Fitting a nanobody to a Streptomyces SH3 domain-containing protein

The surface this nanobody covers is a patchwork of short strands, neighbouring loops and a small piece of helix on an SH3 domain-containing protein from Streptomyces. It offers aromatic and aliphatic side chains to lean against, backbone groups to hydrogen bond with, and a little charge. Nothing here is measured in a lab: both the structures and the verdict on each change are computer predictions.

The target sequence: MGMRQMKRKAGAVLVATALLTGVSGFAAASSAQAAEAATCWGTNVTNNSSLETTMKGTYNLKVGVGTVCGNVRSVSTGSTFYVWCGAINPDSGVLWFLGRVKGDPTSKIGYMSSDNLNYVSGTWSYC

The starting nanobody: DVQLVESGGGLVQPGGSLRLSCAASESLSPLNAMAWYRQGPGEQRELVAVITVQGQQRYADSVKGRFTISRDNAKNMVYLLMSNLRPEDTAVYYCNRNRRSPWGQGTQVTVSS

Modelled complex:
Amino acid sequence: MGMRQMKRKAGAVLVATALLTGVSGFAAASSAQAAEAATCWGTNVTNNSSLETTMKGTYNLKVGVGTVCGNVRSVSTGSTFYVWCGAINPDSGVLWFLGRVKGDPTSKIGYMSSDNLNYVSGTWSYC
Amino acid sequence: DVQLVESGGGLVQPGGSLRLSCAASESLSPLNAMAWYRQGPGEQRELVAVITVQGQQRYADSVKGRFTISRDNAKNMVYLLMSNLRPEDTAVYYCNRNRRSPWGQGTQVTVSS
């Protein structure tokens, strides 16, 4: 929707003023109105699911719900991913799962897009 | 690849109701979320409602209490029942799985005052 929060300015003081000349100061380096920044969403951490999946390819496990989020680690094609709970990214409508990779000695958890997973068994519930 | 076809749009008076349909060409994975998005003139496409294969639902704040998303897994259908429509609901409505390209043609909903 109206991406309209954008805003920006030219620094004013500058103009030191001094000078001058018929040049109007332009915030020449005006803030470019960037596309709306993507949000890295979080969830409650809970394990209420029995869903087992495998990786369709090699993708990063994320620290939050969204591709903009930081990476925990790379997870290889064919790895088993045990799902703890699921969450919908409220901006994109994409379903993500919080979970862990089978056999990871660090036991780190993280988020994986459902697009990256093949179904094996079980069910999932919201985080 | 799954093909998705939207239908059921039309012209309706404020306060009216419409039911949109989304037909999928094959059964949807239990890992997919199906969603309705809408795009008004000159606007970005925005999320309206999401439903999982398990039937769990989420709604944009602007439509909560007025719209209901549902699905019929035996028919590979997803629906959006829109009630108490307002002029600001005017848009092309798209269904999609996990926000993947390509998008369908959409179905136009026009709420005329």

Residues are numbered sequentially along each chain, not by an antibody scheme. In the starting model, the binder's CDR1 sets L31 against a mostly hydrophobic patch around the target's F97 and Y119. CDR2 lies along the target's I88, W124 and Y126, while CDR3 meets a more polar region around the target's S114 and D115. The binder's framework joins in, with Y37 and L47 reaching the target's S92 and G93. Each mutant is made from the incumbent, the best design so far, and compared with it.

With T52K, the binder may well bind the target far less avidly, according to the prediction. The binder's T52, in CDR2, rests against the target's W124, and with lysine there the complex has no dependable modelled arrangement. There are thus no new contacts to inspect, but a long, charged side chain is plausibly a poor substitute for a compact one beside an aromatic ring. The starting design remains the incumbent.

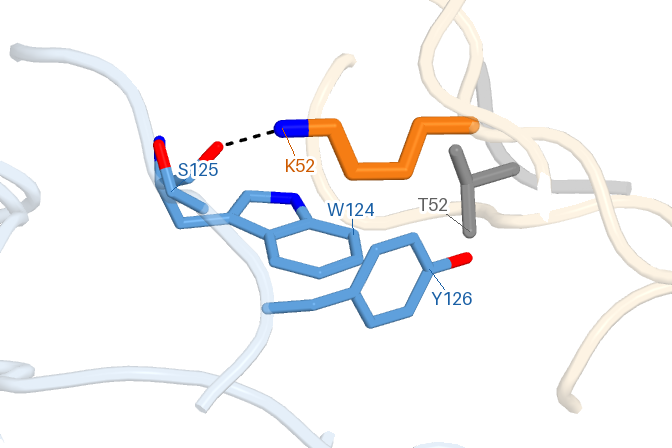
T52K beside the target's W124, S125 and Y126, with the old side chain in gray, the new one in orange and target residues in blue. In every panel, a dashed line is a polar contact in that particular model; the text follows the consensus of the predictions, so the two can differ.

With V50I, the binder appears to bind the target much less tightly in the model. The CDR2 valine touches the target's I88, whereas the isoleucine mutant cannot be placed on the target with confidence. Isoleucine keeps valine's greasy, branched character and adds just one carbon, so the size of the loss suggests there is little spare room here. Valine stays.

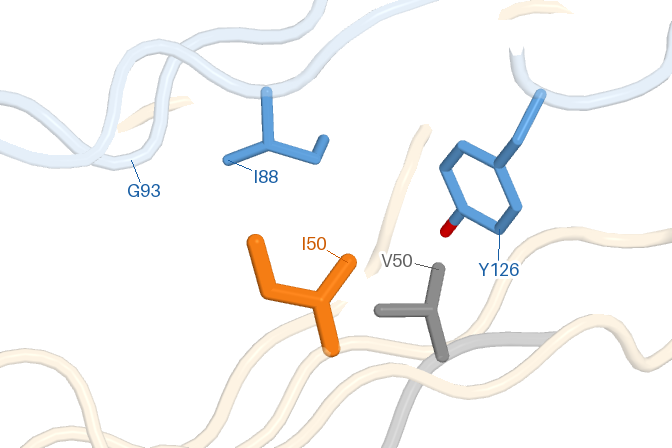
V50I with the target's I88, G93 and Y126.

I'd call R100F a heavy loser for predicted binding. In CDR3, the binder's R100 forms a salt bridge with the target's D115, although it also sits near the positive charge of the target's K56. Phenylalanine removes both the attraction and the possible repulsion, and no reliable pose emerges. My inference is that the positive charge near D115 is worth more than it costs.

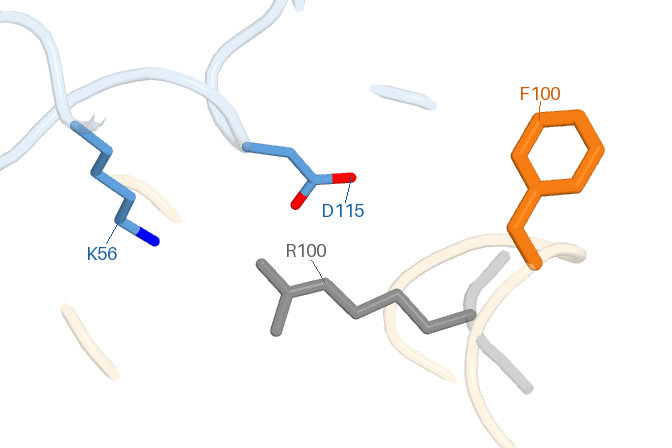
R100F laid onto the incumbent's pose, near the target's K56 and D115.

With R100G, the binder may well hold the target much more weakly, going by the computation. Glycine leaves no side chain to reach the target's D115, and again the docking is uncertain. Since both a large ring and an empty space fare badly, bulk alone is unlikely to explain the phenylalanine result. Lost charge is common to both, though glycine could also loosen the loop. Arginine is retained.

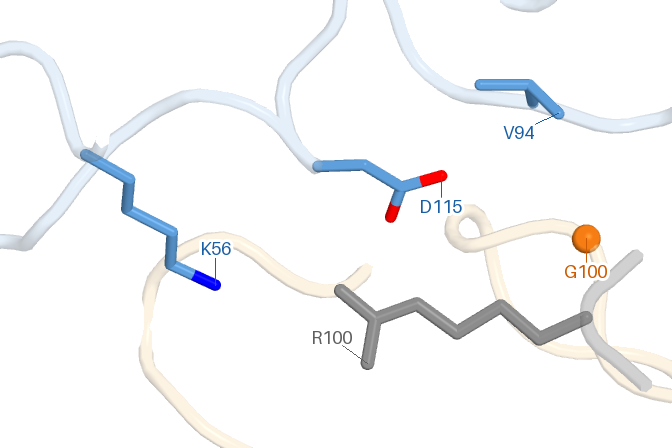
R100G with the target's K56, V94 and D115.

With L31S, the modelled binder appears to bind far less tightly. The binder's L31 nestles among the target's L51, F97, L117, N118 and Y119, and its backbone hydrogen bonds to the target's S114. The serine mutant yields no trustworthy structure of the complex. Serine is small and polar, so it probably cannot cover the hydrophobic patch that leucine shields from water. The replacement is dropped.

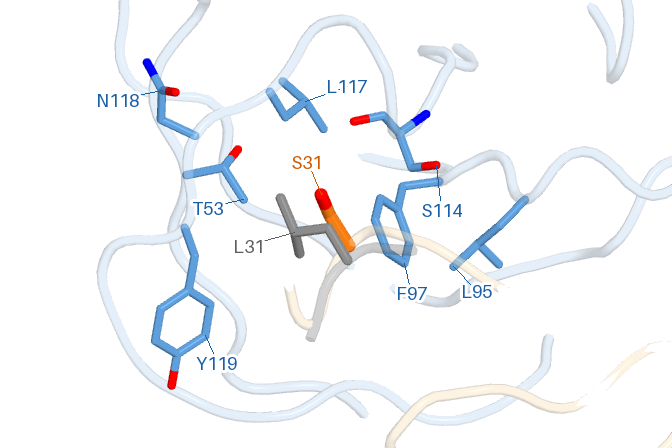
L31S laid onto the incumbent's pose, among target residues including F97, S114, L117, N118 and Y119.

I'd call R99Y neutral for predicted binding. The CDR3 arginine leans on the target's S92. With tyrosine, the binder shifts, and the new side chain hydrogen bonds to the backbone of the target's A32 and touches the target's Q33. The mutant seems to trade one set of contacts for another of similar value, so a new hydrogen bond is not automatically a gain. The incumbent stands.

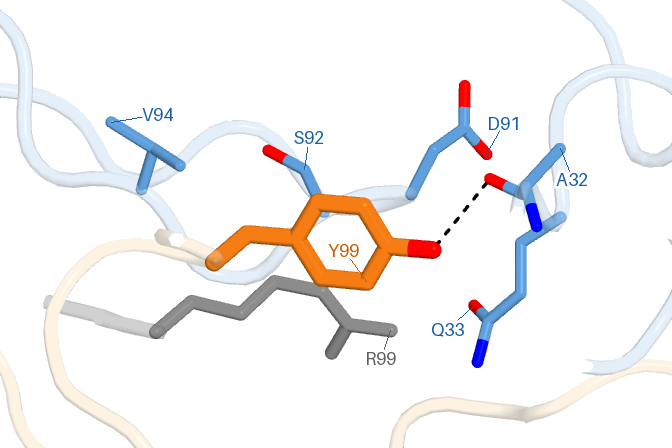
R99Y with the target's A32, Q33, D91, S92 and V94.

With A33P, the prediction is that the binder may well bind just as before. The binder's A33, in CDR1, only grazes the target's I88, G93 and L95. Proline makes fuller contact with L95, but the pose moves and the binder's L31 loses touch with the target's N118. The gain and the loss may simply cancel, and alanine is kept.

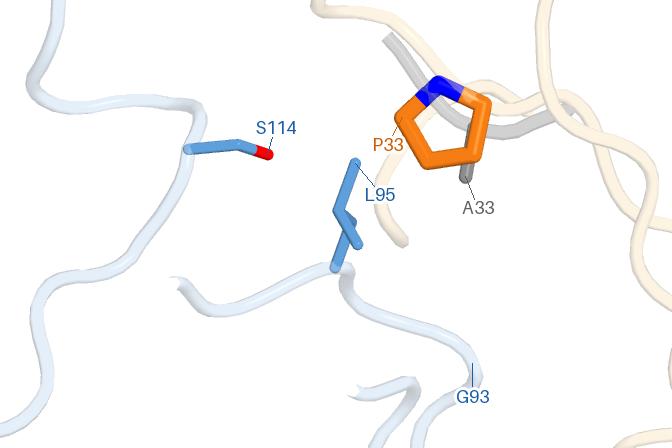
A33P near the target's G93, L95 and S114, with the old binder laid onto the new pose.

With R100K, the binder appears to bind just as tightly in the model. Lysine lies against the target's D115, without arginine's salt bridge but also without its close approach to the target's K56. Elsewhere, the binder's L47 gains contact with the target's S92, and its Q54 gains a hydrogen bond to the target's W124. Set beside phenylalanine and glycine, this suggests that a long, positive side chain matters more than one exact salt bridge. A tie leaves the incumbent in place.

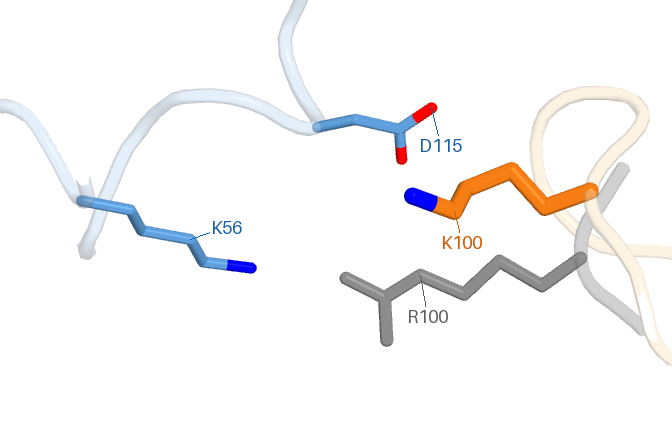
R100K with the target's K56 and D115.

I'd call R58G a loser for computed binding. The binder's R58, in CDR2, lies against the target's Y126, while glycine makes no lasting contact with the target. The pose shifts, and although the binder's R100 is no longer close to the target's K56, that does not rescue the mutant. Losing a side chain that supports CDR2 against the target is a reasonable explanation, perhaps helped by glycine's flexibility.

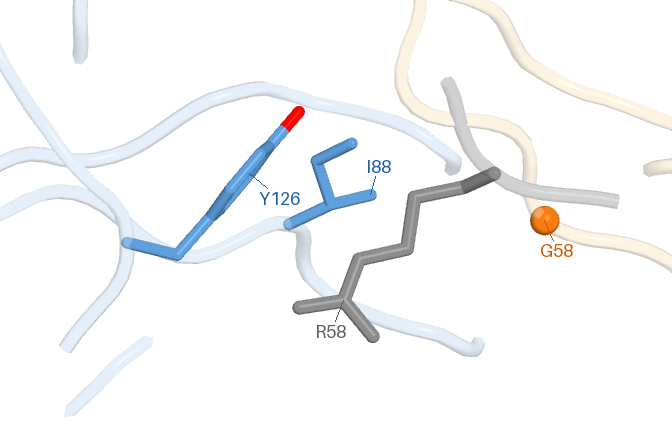
R58G with the target's I88 and Y126.

With R58K, the binder may well keep its predicted affinity. Lysine rests on the target's I88, where arginine rests on the target's Y126. Both side chains have a long hydrocarbon stem, and either may supply the packing that glycine lacks, even with a different partner. The starting design is still the incumbent.

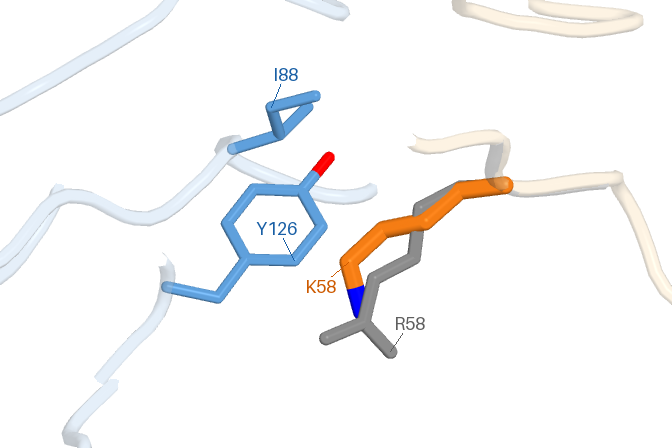
R58K near the target's I88 and Y126, with the old binder laid onto the new pose.

With R99H, modelled binding appears just as tight as before. Histidine touches the target's S92, as arginine does, despite being shorter and mostly uncharged. Together with the tyrosine mutant, this implies that the binder's position 99 does not depend on positive charge the way its neighbour at 100 seems to. The replacement is not carried forward.

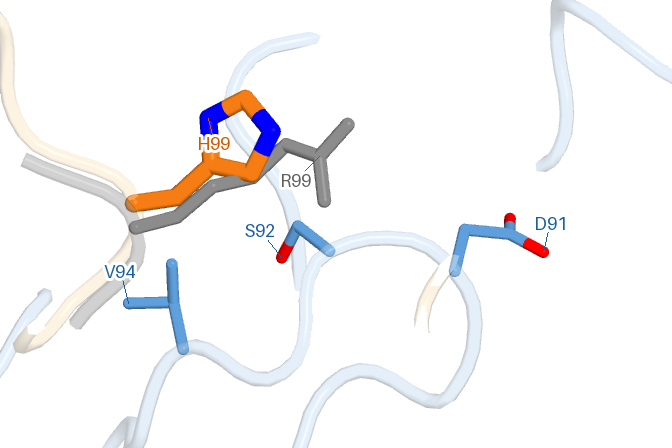
R99H with the target's D91, S92 and V94.

I'd call T52L a loser by a wide margin for predicted binding. Threonine touches the target's W124, and leucine reaches the target's I88 and Y126 as well, so the contacts alone do not explain the loss. The binder does shift, however. Given the lysine result, I suspect that position 52 needs a small side chain and that larger ones displace the rest of the interface. Threonine stays.

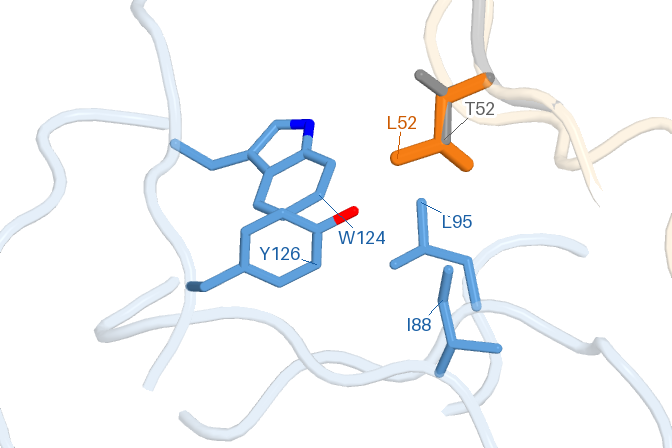
T52L among the target's I88, L95, W124 and Y126, with the old binder laid onto the new pose.

With L31I, the binder may well bind the target more avidly, the prediction says. Isoleucine keeps leucine's contacts with the target's L51, F97, L117 and Y119, while giving up the contact with N118 and the backbone hydrogen bond to S114. Meanwhile the binder's A33 settles onto the target's L95, and its Q56 onto the target's W124. Unlike serine, isoleucine preserves the hydrophobic bulk, and its different branching may let nearby residues seat better. This mutant becomes the incumbent.

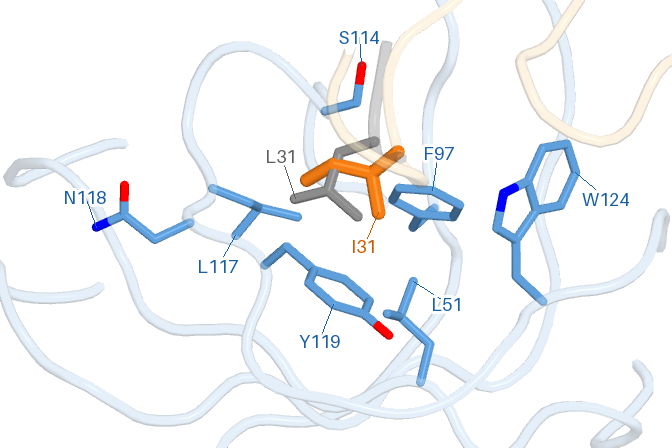
L31I among target residues including L51, F97, S114, L117, N118 and Y119.

With Q54R, the binder appears to bind less tightly in the model. In the incumbent, the CDR2 glutamine lies against the target's W124 and hydrogen bonds to both its backbone and its side chain. Arginine keeps only the backbone bond, and the binder's Q56 loses its contact with W124 too. Glutamine's shorter reach and its amide, which can both donate and accept hydrogen bonds, probably suit this tryptophan better. Glutamine is retained.

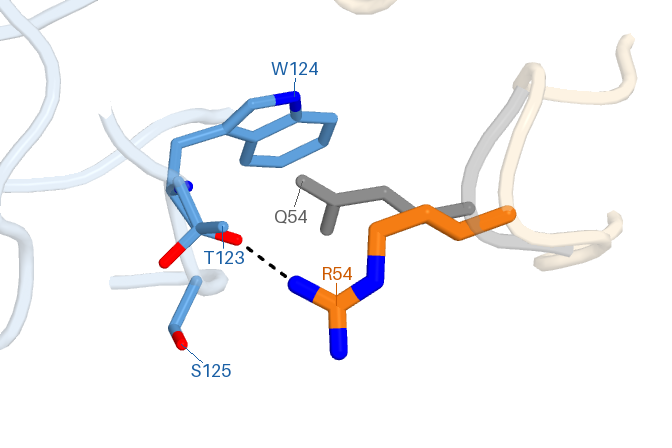
Q54R with the target's T123, W124 and S125.

I'd call N98H a major loser for predicted binding. The incumbent's N98, in CDR3, touches the target's V94 and D115 and hydrogen bonds to the target's S114. Histidine instead lies against the target's L95 and forms a backbone-to-backbone hydrogen bond with it. The binder's A33 loses its own contact with L95, and its R99 comes away from the target's S92. The ring seems unable to fit the polar niche that the smaller amide occupies, and the mutant is discarded.

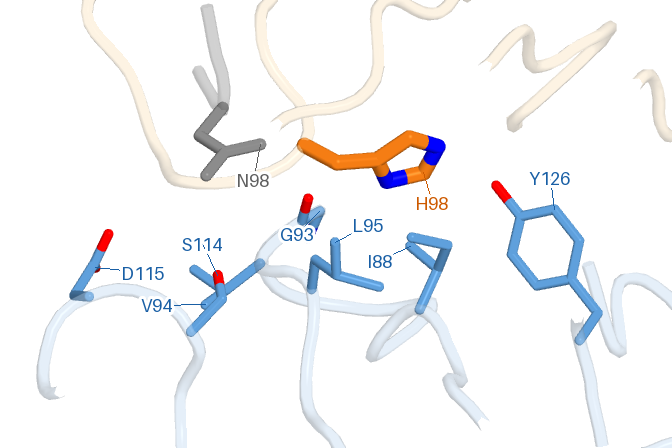
N98H among target residues including V94, L95, S114 and D115.

With R58P, the binder may well gain affinity, as computed. In the current incumbent, R58 touches the target's M1, I88 and P90. Proline keeps only I88, but the interface changes elsewhere: the binder's I31 gains a backbone hydrogen bond to the target's S114, its T52 hydrogen bonds to the target's Y126, and its V53 meets the target's W124 as its Q56 lets go. Proline offers a small hydrophobic surface and restricts the backbone, neither of which glycine does, so it may hold CDR2 in a favorable shape. The new incumbent carries both L31I and R58P.

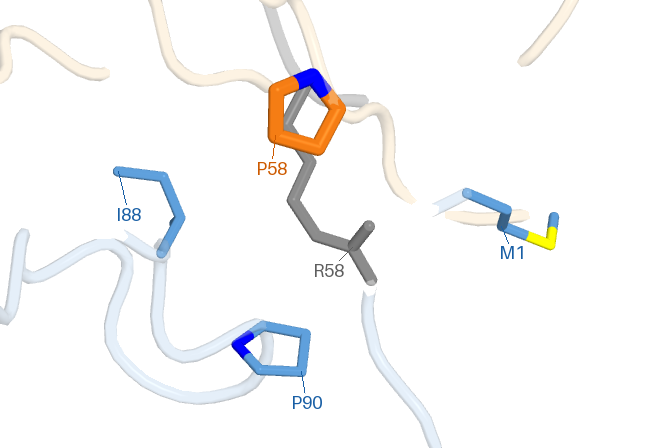
R58P with the target's M1, I88 and P90.

With N98D, the modelled binder appears to bind far less tightly. Asparagine here touches the target's V94 and D115 and hydrogen bonds to the target's S114, D115 and L95 backbone. Aspartate has nearly the same shape, but it lacks the amide's hydrogen bond donor and puts a negative charge beside D115. Those bonds vanish, the pose moves, and the binder's L47 and V50 lose contact with the target's S92 and G93 respectively. Repulsion and lost hydrogen bonding are the likely causes, and asparagine stays.

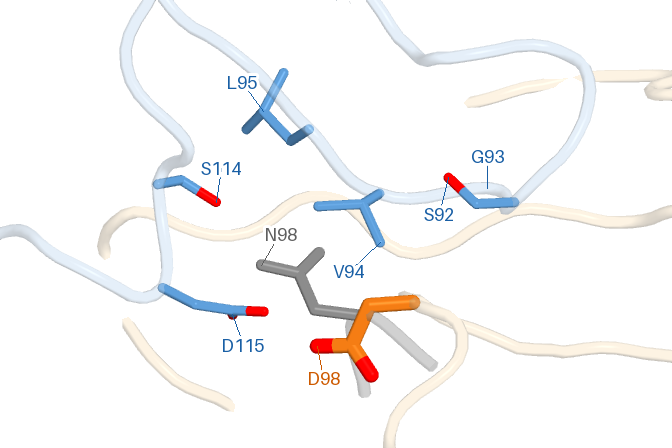
N98D among target residues including V94, L95, S114 and D115.

I'd call Q56E neutral for predicted binding. In this incumbent, the binder's Q56 has no consistent contact with the target, and neither does glutamate. This is the same kind of amide-to-acid replacement as N98D, presumably harmless here because the side chain has no close partner to lose or repel. The incumbent is unchanged.

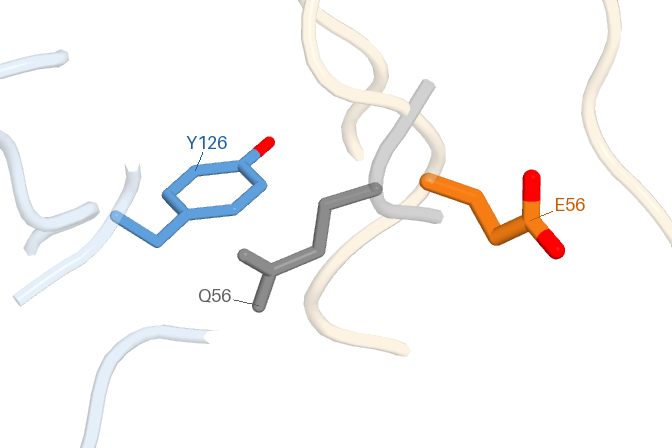
Q56E near the target's Y126.

With Q56M, the binder may well bind just as before, judging by the model. Methionine, like the glutamine it replaces, finds no stable hold on the target. A hydrophobic side chain generally helps only when it has something to bury itself against, and this one apparently does not. Glutamine is kept.

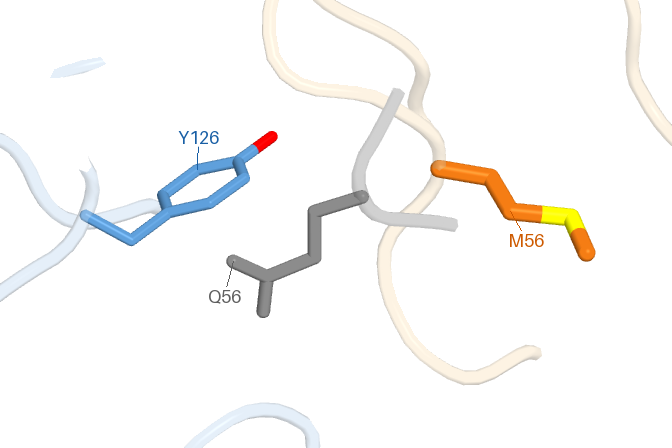
Q56M near the target's Y126.

The best design overall is the starting nanobody with L31I and R58P. It is predicted to bind far better than the start, and its interface is modelled with confidence.

Its sequence: DVQLVESGGGLVQPGGSLRLSCAASESLSPINAMAWYRQGPGEQRELVAVITVQGQQPYADSVKGRFTISRDNAKNMVYLLMSNLRPEDTAVYYCNRNRRSPWGQGTQVTVSS

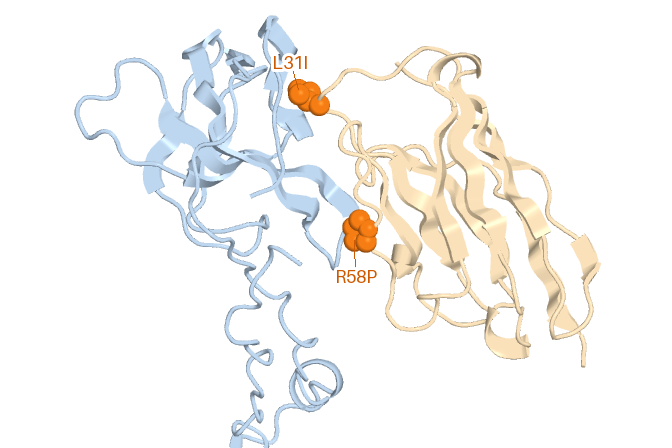
The whole final complex, with the target in pale blue, the binder in pale orange and the side chains that differ from the start as orange spheres.

The predictions favor a binder that covers the target's L51, F97, L117 and Y119 with a branched hydrophobic side chain at position 31, where isoleucine does better than leucine. In CDR2 they favor compact residues along the target's I88, W124 and Y126: valine at 50, threonine at 52 and proline at 58, with glutamine at 54 to hydrogen bond to the tryptophan. In CDR3 they favor asparagine at 98, bonding to the target's S114, D115 and L95 backbone, and either arginine or lysine at 100 beside D115. The binder's P30, Y37, L47 and V53 also touch the target, though no mutant tests them, and its positions 56 and 99 tolerate the replacements tried.

What the predictions disfavor is extra bulk at the binder's positions 50 and 52, a small polar residue at 31, arginine at 54 and glycine at 58. Near the target's D115, avoid putting an acid or a histidine ring at the binder's position 98, and avoid stripping the positive side chain from position 100.